Edits to a minibinder against adenylyltransferase and sulfurtransferase UBA4-like

The target was the adenylyltransferase and sulfurtransferase UBA4-like protein from Archosauria, or possibly one domain of it.

Target sequence: MATEFLEEIHKLNVTDPAEMMDLAIEWVRKSFPDVESVSTETLQSWLEEKPEELLIFDIRKADEFEVSHLPGAIRIDPESNNIQEILQEHLQKEHEKQKHVVCYCTVGYRASLTAQSLNEFLSSERGQKLKPFLKIYNVIGGLAKWARERKGMVDKQERSTHLVHPYDADWAKLLEPELQAQI

Starting minibinder sequence: NPIIMSIFVSVWARRGDEKVRRLGPRTRAGREVLRYVRLARASRDLREAYRFAVQAHQVVRAN

Predicted structure:
Amino acid sequence: MATEFLEEIHKLNVTDPAEMMDLAIEWVRKSFPDVESVSTETLQSWLEEKPEELLIFDIRKADEFEVSHLPGAIRIDPESNNIQEILQEHLQKEHEKQKHVVCYCTVGYRASLTAQSLNEFLSSERGQKLKPFLKIYNVIGGLAKWARERKGMVDKQERSTHLVHPYDADWAKLLEPELQAQI
Amino acid sequence: NPIIMSIFVSVWARRGDEKVRRLGPRTRAGREVLRYVRLARASRDLREAYRFAVQAHQVVRAN
């Protein structure tokens, strides 16, 4: 879990959101070295230019998703084990063109666990025929970085918002106060 | 925890020059941060590298 990471943040008195974000990104990268990543800049470009090639999974709980999420994202409960079925249903609705499957959460840890699980599925006997059509990514810095950059998000009613659910008091430090939803 | 130490070392090794630039590379604080960043990059021992990165962090916090 994230307990040891947060303990070090507190011990070193890391209070700058930008510094905490850099540390969090490196923490996720070192925890999941085999998970491929995409930058927020690249994801923005894909959303603007090639949205039909994207499948975006939001790996957060419902109350987090309702505050804000990426346009078009499909919510997957972090504790769910049916993501393989959800993935297959979306491929049945689309032709055989290659898809970028983009997983995100607040900073990338839960999303990287899911991406790792999906990569394991795609390497298995059951999933390997899908592998040529799918590429799985974590978003570097997650929704927190996306929000800090003032990129587009929508709420439950599909209205534009800049607010992010902070998860808790520790992770709220990634966000400047004006970006934090009241919880 | 060796993983957490390596994270801190890696971030300082990668981003330390930006911190020096913000402090001013000709100031006492900026020169000291640069010295610690260089020592962290040169260290072959993780605990030693971490110690230098923490020292750089402490100089930045103090200024």

All structures and binding outcomes described here were computed, and none was measured.

(1) The first design carried W12F in helix 1 of the binder, where Trp12 had only grazed the target's Glu19. The edit was predicted to boost binding greatly and was carried forward. Phe12 packed against target Leu12 and Leu23, and the binder's Phe8 gained contacts with target Phe5 and Glu8, although binder His57 lost a hydrogen bond to the target backbone. The smaller ring probably fitted the leucine patch better and let the helix settle against it.

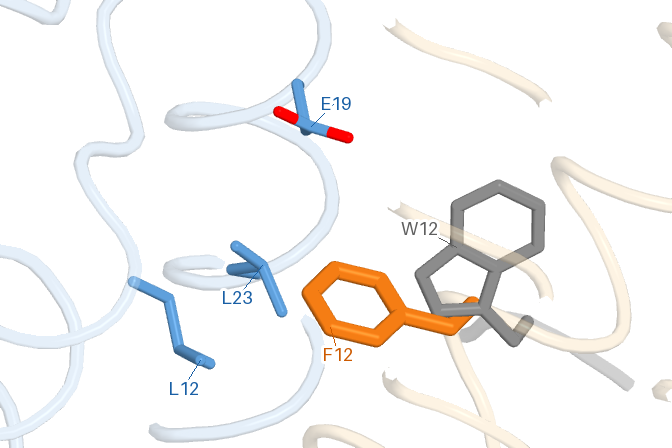
W12F, with the old side chain in gray, the new one in orange, and target Leu12, Glu19 and Leu23 in blue. Only one of the repeated predictions is pictured each time, with dashes for its possible hydrogen bonds; only those that persist from model to model count as bonds in the text.

(2) In helix 3, H57R replaced a histidine that was hydrogen-bonded to target Glu19. This design was predicted to bind far worse than the best design so far and was dropped. Arg57 formed a salt bridge with Glu19, but binder Arg15 lost its own bridge to that residue, and binder Phe12 lost contact with target Leu12. The longer side chain may have competed with Arg15 and shifted helix 1, at a cost that new helix 3 contacts with Leu12 did not repay.

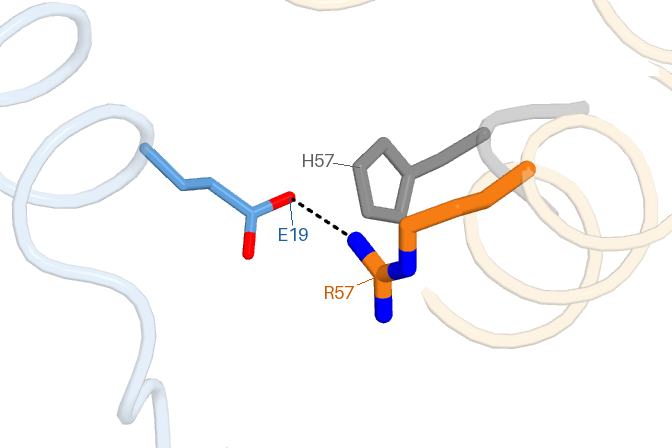
H57R beside target Glu19, with the old binder laid onto the new pose.

(3) R15P altered a helix 1 arginine that formed salt bridges with the target's Asp16, Glu19 and Asp22. Predicted binding was sharply reduced, and Arg15 stayed. The variant could not be placed reliably on the target, so its contacts were unknown. Proline lacks the amide hydrogen needed for helical hydrogen bonding, and distortion of the binding helix may have mattered more than the lost charge.

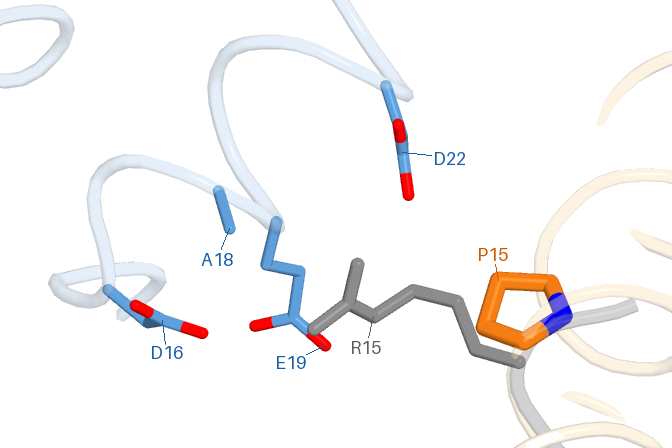
R15P near target Asp16, Ala18, Glu19 and Asp22, with the variant laid onto the earlier design's pose.

(4) The next edit, I7R, fell on a helix 1 isoleucine that rested against target Glu26, Trp27 and Lys30. It was predicted to be very harmful and was not kept. No dependable structure of the complex emerged. A plausible explanation was that the two helices ran too close together here to admit a side chain as long as arginine.

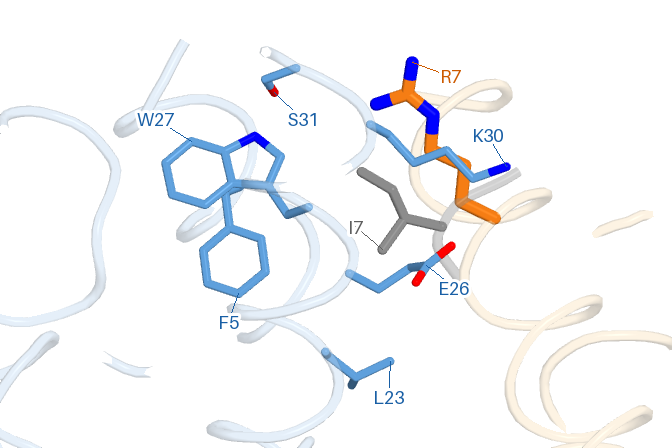
I7R with target Phe5, Leu23, Glu26, Trp27, Lys30 and Ser31.

(5) F8Y added a hydroxyl to a helix 1 ring that sat among target Phe5, Glu8, Ile9, Leu12 and Leu23. The edit was predicted to diminish binding, so Phe8 was retained. Of those partners, Tyr8 kept only Leu12, while binder Phe12 lost its contact with that same leucine. The largely nonpolar pocket probably offered the hydroxyl neither room nor a hydrogen-bonding partner, displacing the ring.

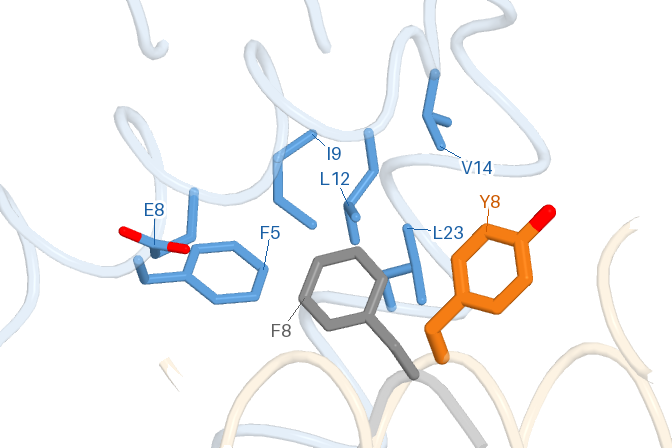
F8Y among target Phe5, Glu8, Ile9, Leu12, Val14 and Leu23.

(6) E32Q removed a negative charge from helix 2, where Glu32 made no lasting contact with the target. Predicted binding was essentially unchanged, and the edit was not adopted. Gln32 likewise found no steady partner, as would be expected of a position away from the interface.

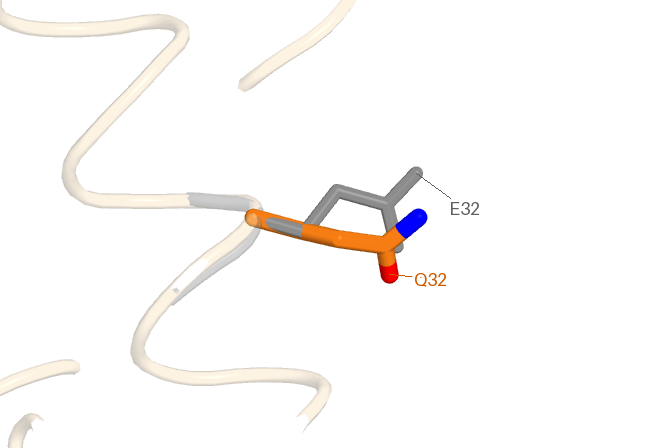
E32Q, with no target residue close enough to be drawn.

(7) Near the end of helix 3, R61S shortened an arginine that lay against target Asn13 and hydrogen-bonded to the backbone of target Leu12 and Asn13. The edit was predicted to be harmless but brought no gain, and the best design so far stood. Ser61 made no persistent contact. The arginine's bonds therefore seemed to contribute little, perhaps because water could satisfy the same backbone groups.

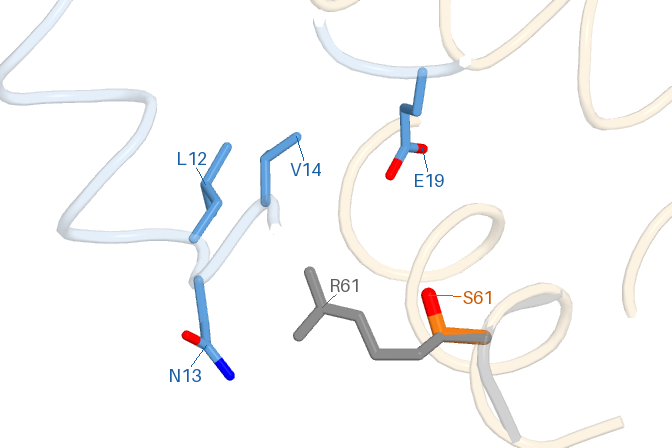
R61S near target Leu12, Asn13, Val14 and Glu19.

(8) I7Y put an aromatic ring in place of the helix 1 isoleucine that touched target Glu26, Trp27 and Lys30. The design was predicted to bind much worse and was discarded. Its position on the target was too uncertain for contacts to be assigned. Because tyrosine and arginine differ chemically but are both large, crowding was the simplest explanation for both results.

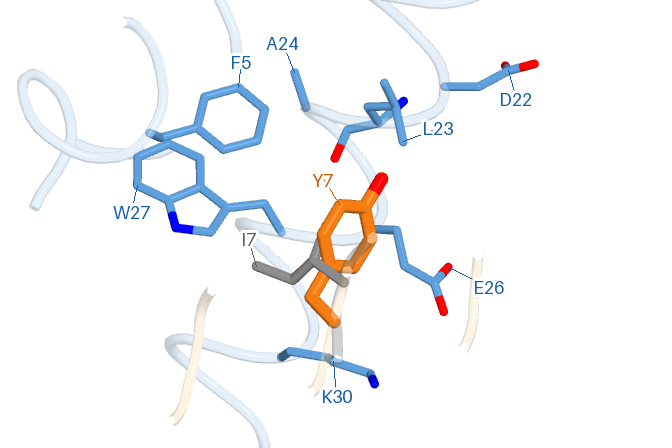
I7Y with surrounding target residues, including Phe5, Leu23, Glu26, Trp27 and Lys30.

(9) With R61H, histidine replaced the helix 3 arginine that reached the backbone of target Leu12 and Asn13. Predicted binding remained about level with that of the best design so far, which kept Arg61. Like serine, His61 had no steady target contact, supporting the inference that this position carried little of the interaction.

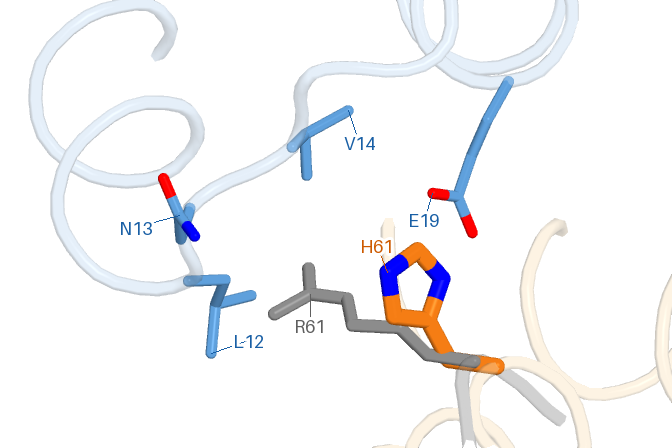
R61H beside target Leu12, Asn13, Val14 and Glu19.

(10) At the binder's N-terminal loop, N1R replaced an asparagine that lay against target Glu4 and hydrogen-bonded to it. The edit was predicted to be roughly neutral and was not carried forward. Arg1 only brushed Glu4, while binder Ile3 gained a contact with target Lys30. No salt bridge appeared despite the opposite charges, possibly because a long side chain at a free terminus was too mobile to hold one.

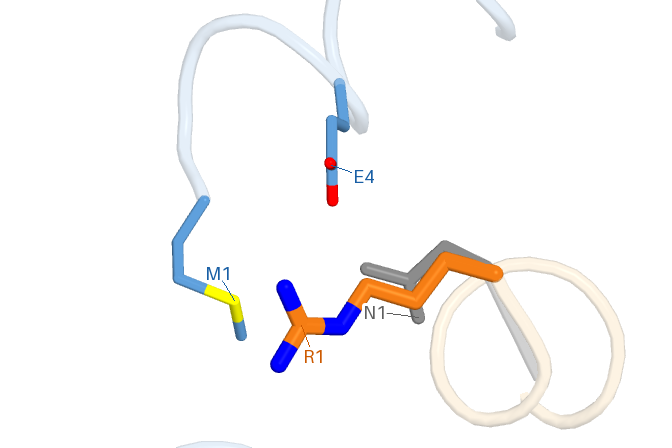
N1R next to target Met1 and Glu4.

(11) F8R introduced a charge in helix 1, where phenylalanine had contacted target Phe5, Glu8, Ile9, Leu12 and Leu23. It was predicted to diminish binding severely, and Phe8 again remained. The variant had no trustworthy bound arrangement. Taken with F8Y, the result suggested that this pocket favored a nonpolar ring, and that nearby Glu8 could not offset the cost of burying a charge.

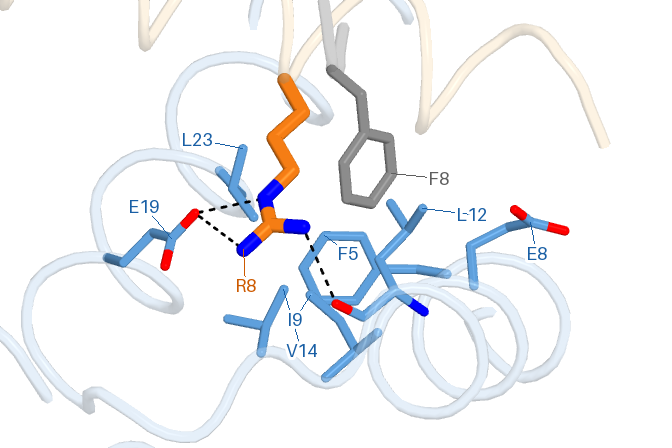
F8R among target Phe5, Glu8, Ile9, Leu12, Val14, Glu19 and Leu23.

(12) I7A trimmed to a methyl group the helix 1 side chain that met target Glu26, Trp27 and Lys30. Predicted binding was improved, and this design, carrying both W12F and I7A, became the best design so far. Ala7 still touched Glu26 and Trp27, while target Lys30 now packed against binder Ile3 and Ser6 and hydrogen-bonded to the serine. The small side chain probably allowed the helices to fit more snugly, consistent with the large penalties for arginine and tyrosine.

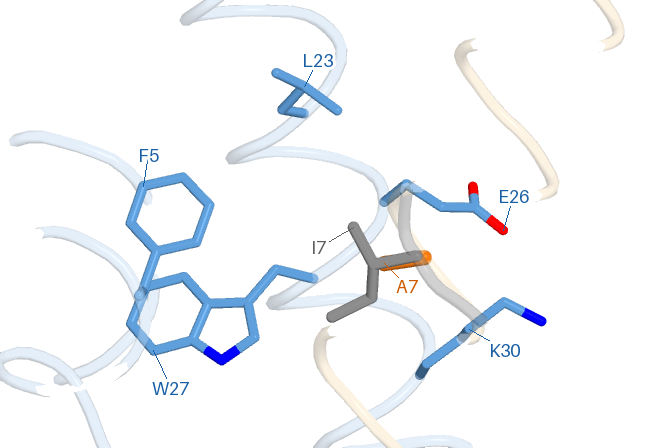
I7A with target Phe5, Leu23, Glu26, Trp27 and Lys30.

(13) On this new background, R15Y exchanged the helix 1 arginine that bridged to target Asp16, Glu19 and Asp22 for tyrosine. The design was predicted to bind about as well, and Arg15 was kept. Tyr15 lay against Glu19 and Asp22 and hydrogen-bonded to the latter, while binder Arg61 gained a salt bridge with Glu19. These contacts may have compensated for those lost. A positive charge thus appeared dispensable here, which pointed to backbone disruption as the likelier fault of proline.

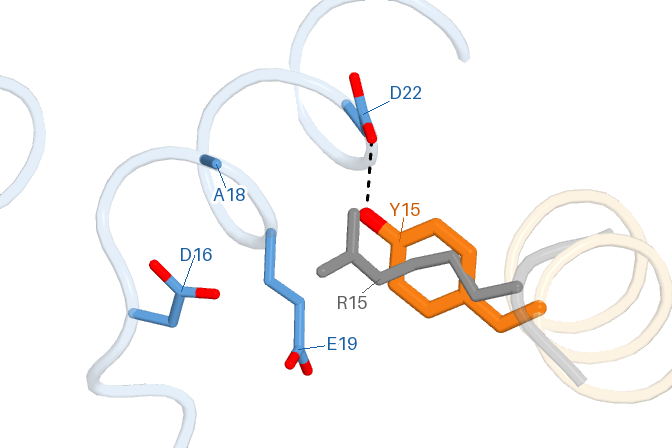
R15Y beside target Asp16, Ala18, Glu19 and Asp22.

(14) F12M substituted a flexible chain for the helix 1 ring that rested on target Leu12 and Leu23. Predicted binding was reduced, so Phe12 stayed. Met12 contacted target Glu19 instead of the leucines, and binder Phe8 lost its contacts with target Phe5, Glu8 and Ile9. This resembled the arrangement with the original tryptophan, suggesting that Phe12 both covered the leucines and helped to seat Phe8.

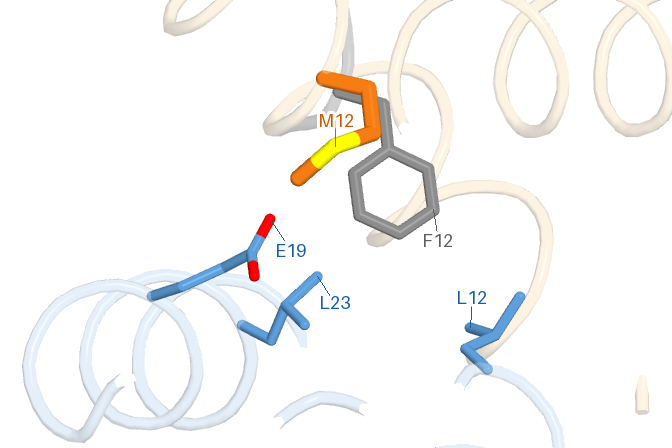
F12M with target Leu12, Glu19 and Leu23.

(15) N1W placed tryptophan at the binder's N-terminus, where asparagine had hydrogen-bonded to target Glu4. The edit was predicted to be harmful and was left out. Trp1 instead lay against target Glu8 and formed a hydrogen bond with it. The contacts did not explain the decline, since N1R had also given up the Glu4 bond without an evident penalty.

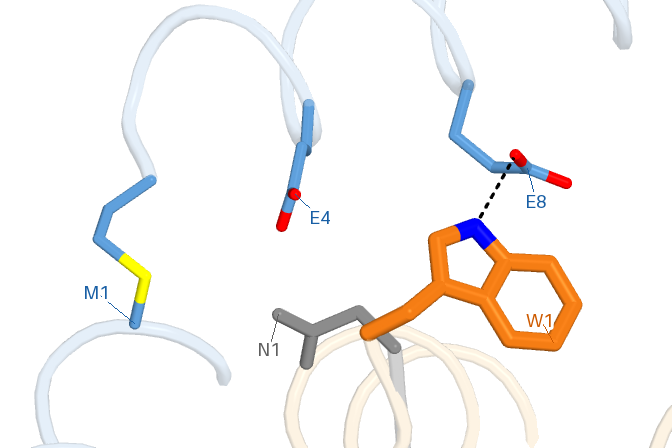
N1W near target Met1, Glu4 and Glu8.

The best design overall was design 12, which combined W12F and I7A. It was predicted to bind far better than the starting minibinder, and its interface was modelled with confidence.

Final minibinder sequence: NPIIMSAFVSVFARRGDEKVRRLGPRTRAGREVLRYVRLARASRDLREAYRFAVQAHQVVRAN

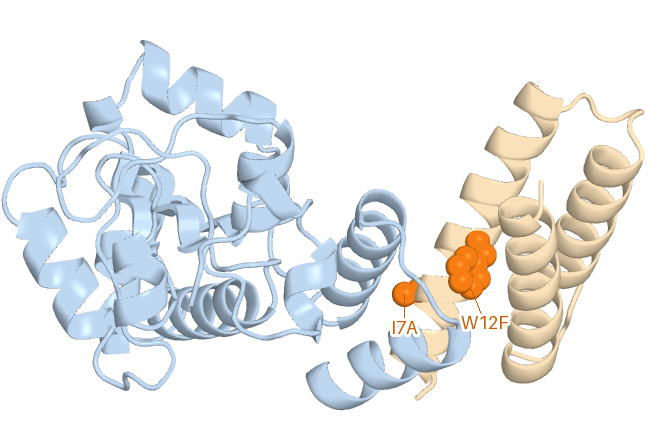
The whole final complex, with the target in pale blue, the binder in pale orange, and the side chains changed by I7A and W12F as orange spheres.

Overall, the predictions favored a binder whose first helix fitted closely against the target's nonpolar patch. Phenylalanine was preferred at binder position 8, among target Phe5, Ile9, Leu12 and Leu23, and at position 12, over the two leucines. Position 7, facing target Glu26 and Trp27, did best with a side chain as small as alanine. Binder Ile4, Val11, Arg14, Tyr50 and Val54 added contacts around this core, although no edit tested their importance.

At the target's acidic edge, the predictions accepted either arginine or tyrosine at binder position 15, both of which engaged target Glu19 and Asp22, and preferred histidine to arginine at position 57. Binder positions 32 and 61 were indifferent to the edits tried. The changes to avoid were bulk at position 7, a hydroxyl or positive charge at position 8, tryptophan or methionine at position 12, proline at position 15, and tryptophan at the N-terminus. Predicted binding gained more from well-fitted nonpolar side chains than from added size or charge.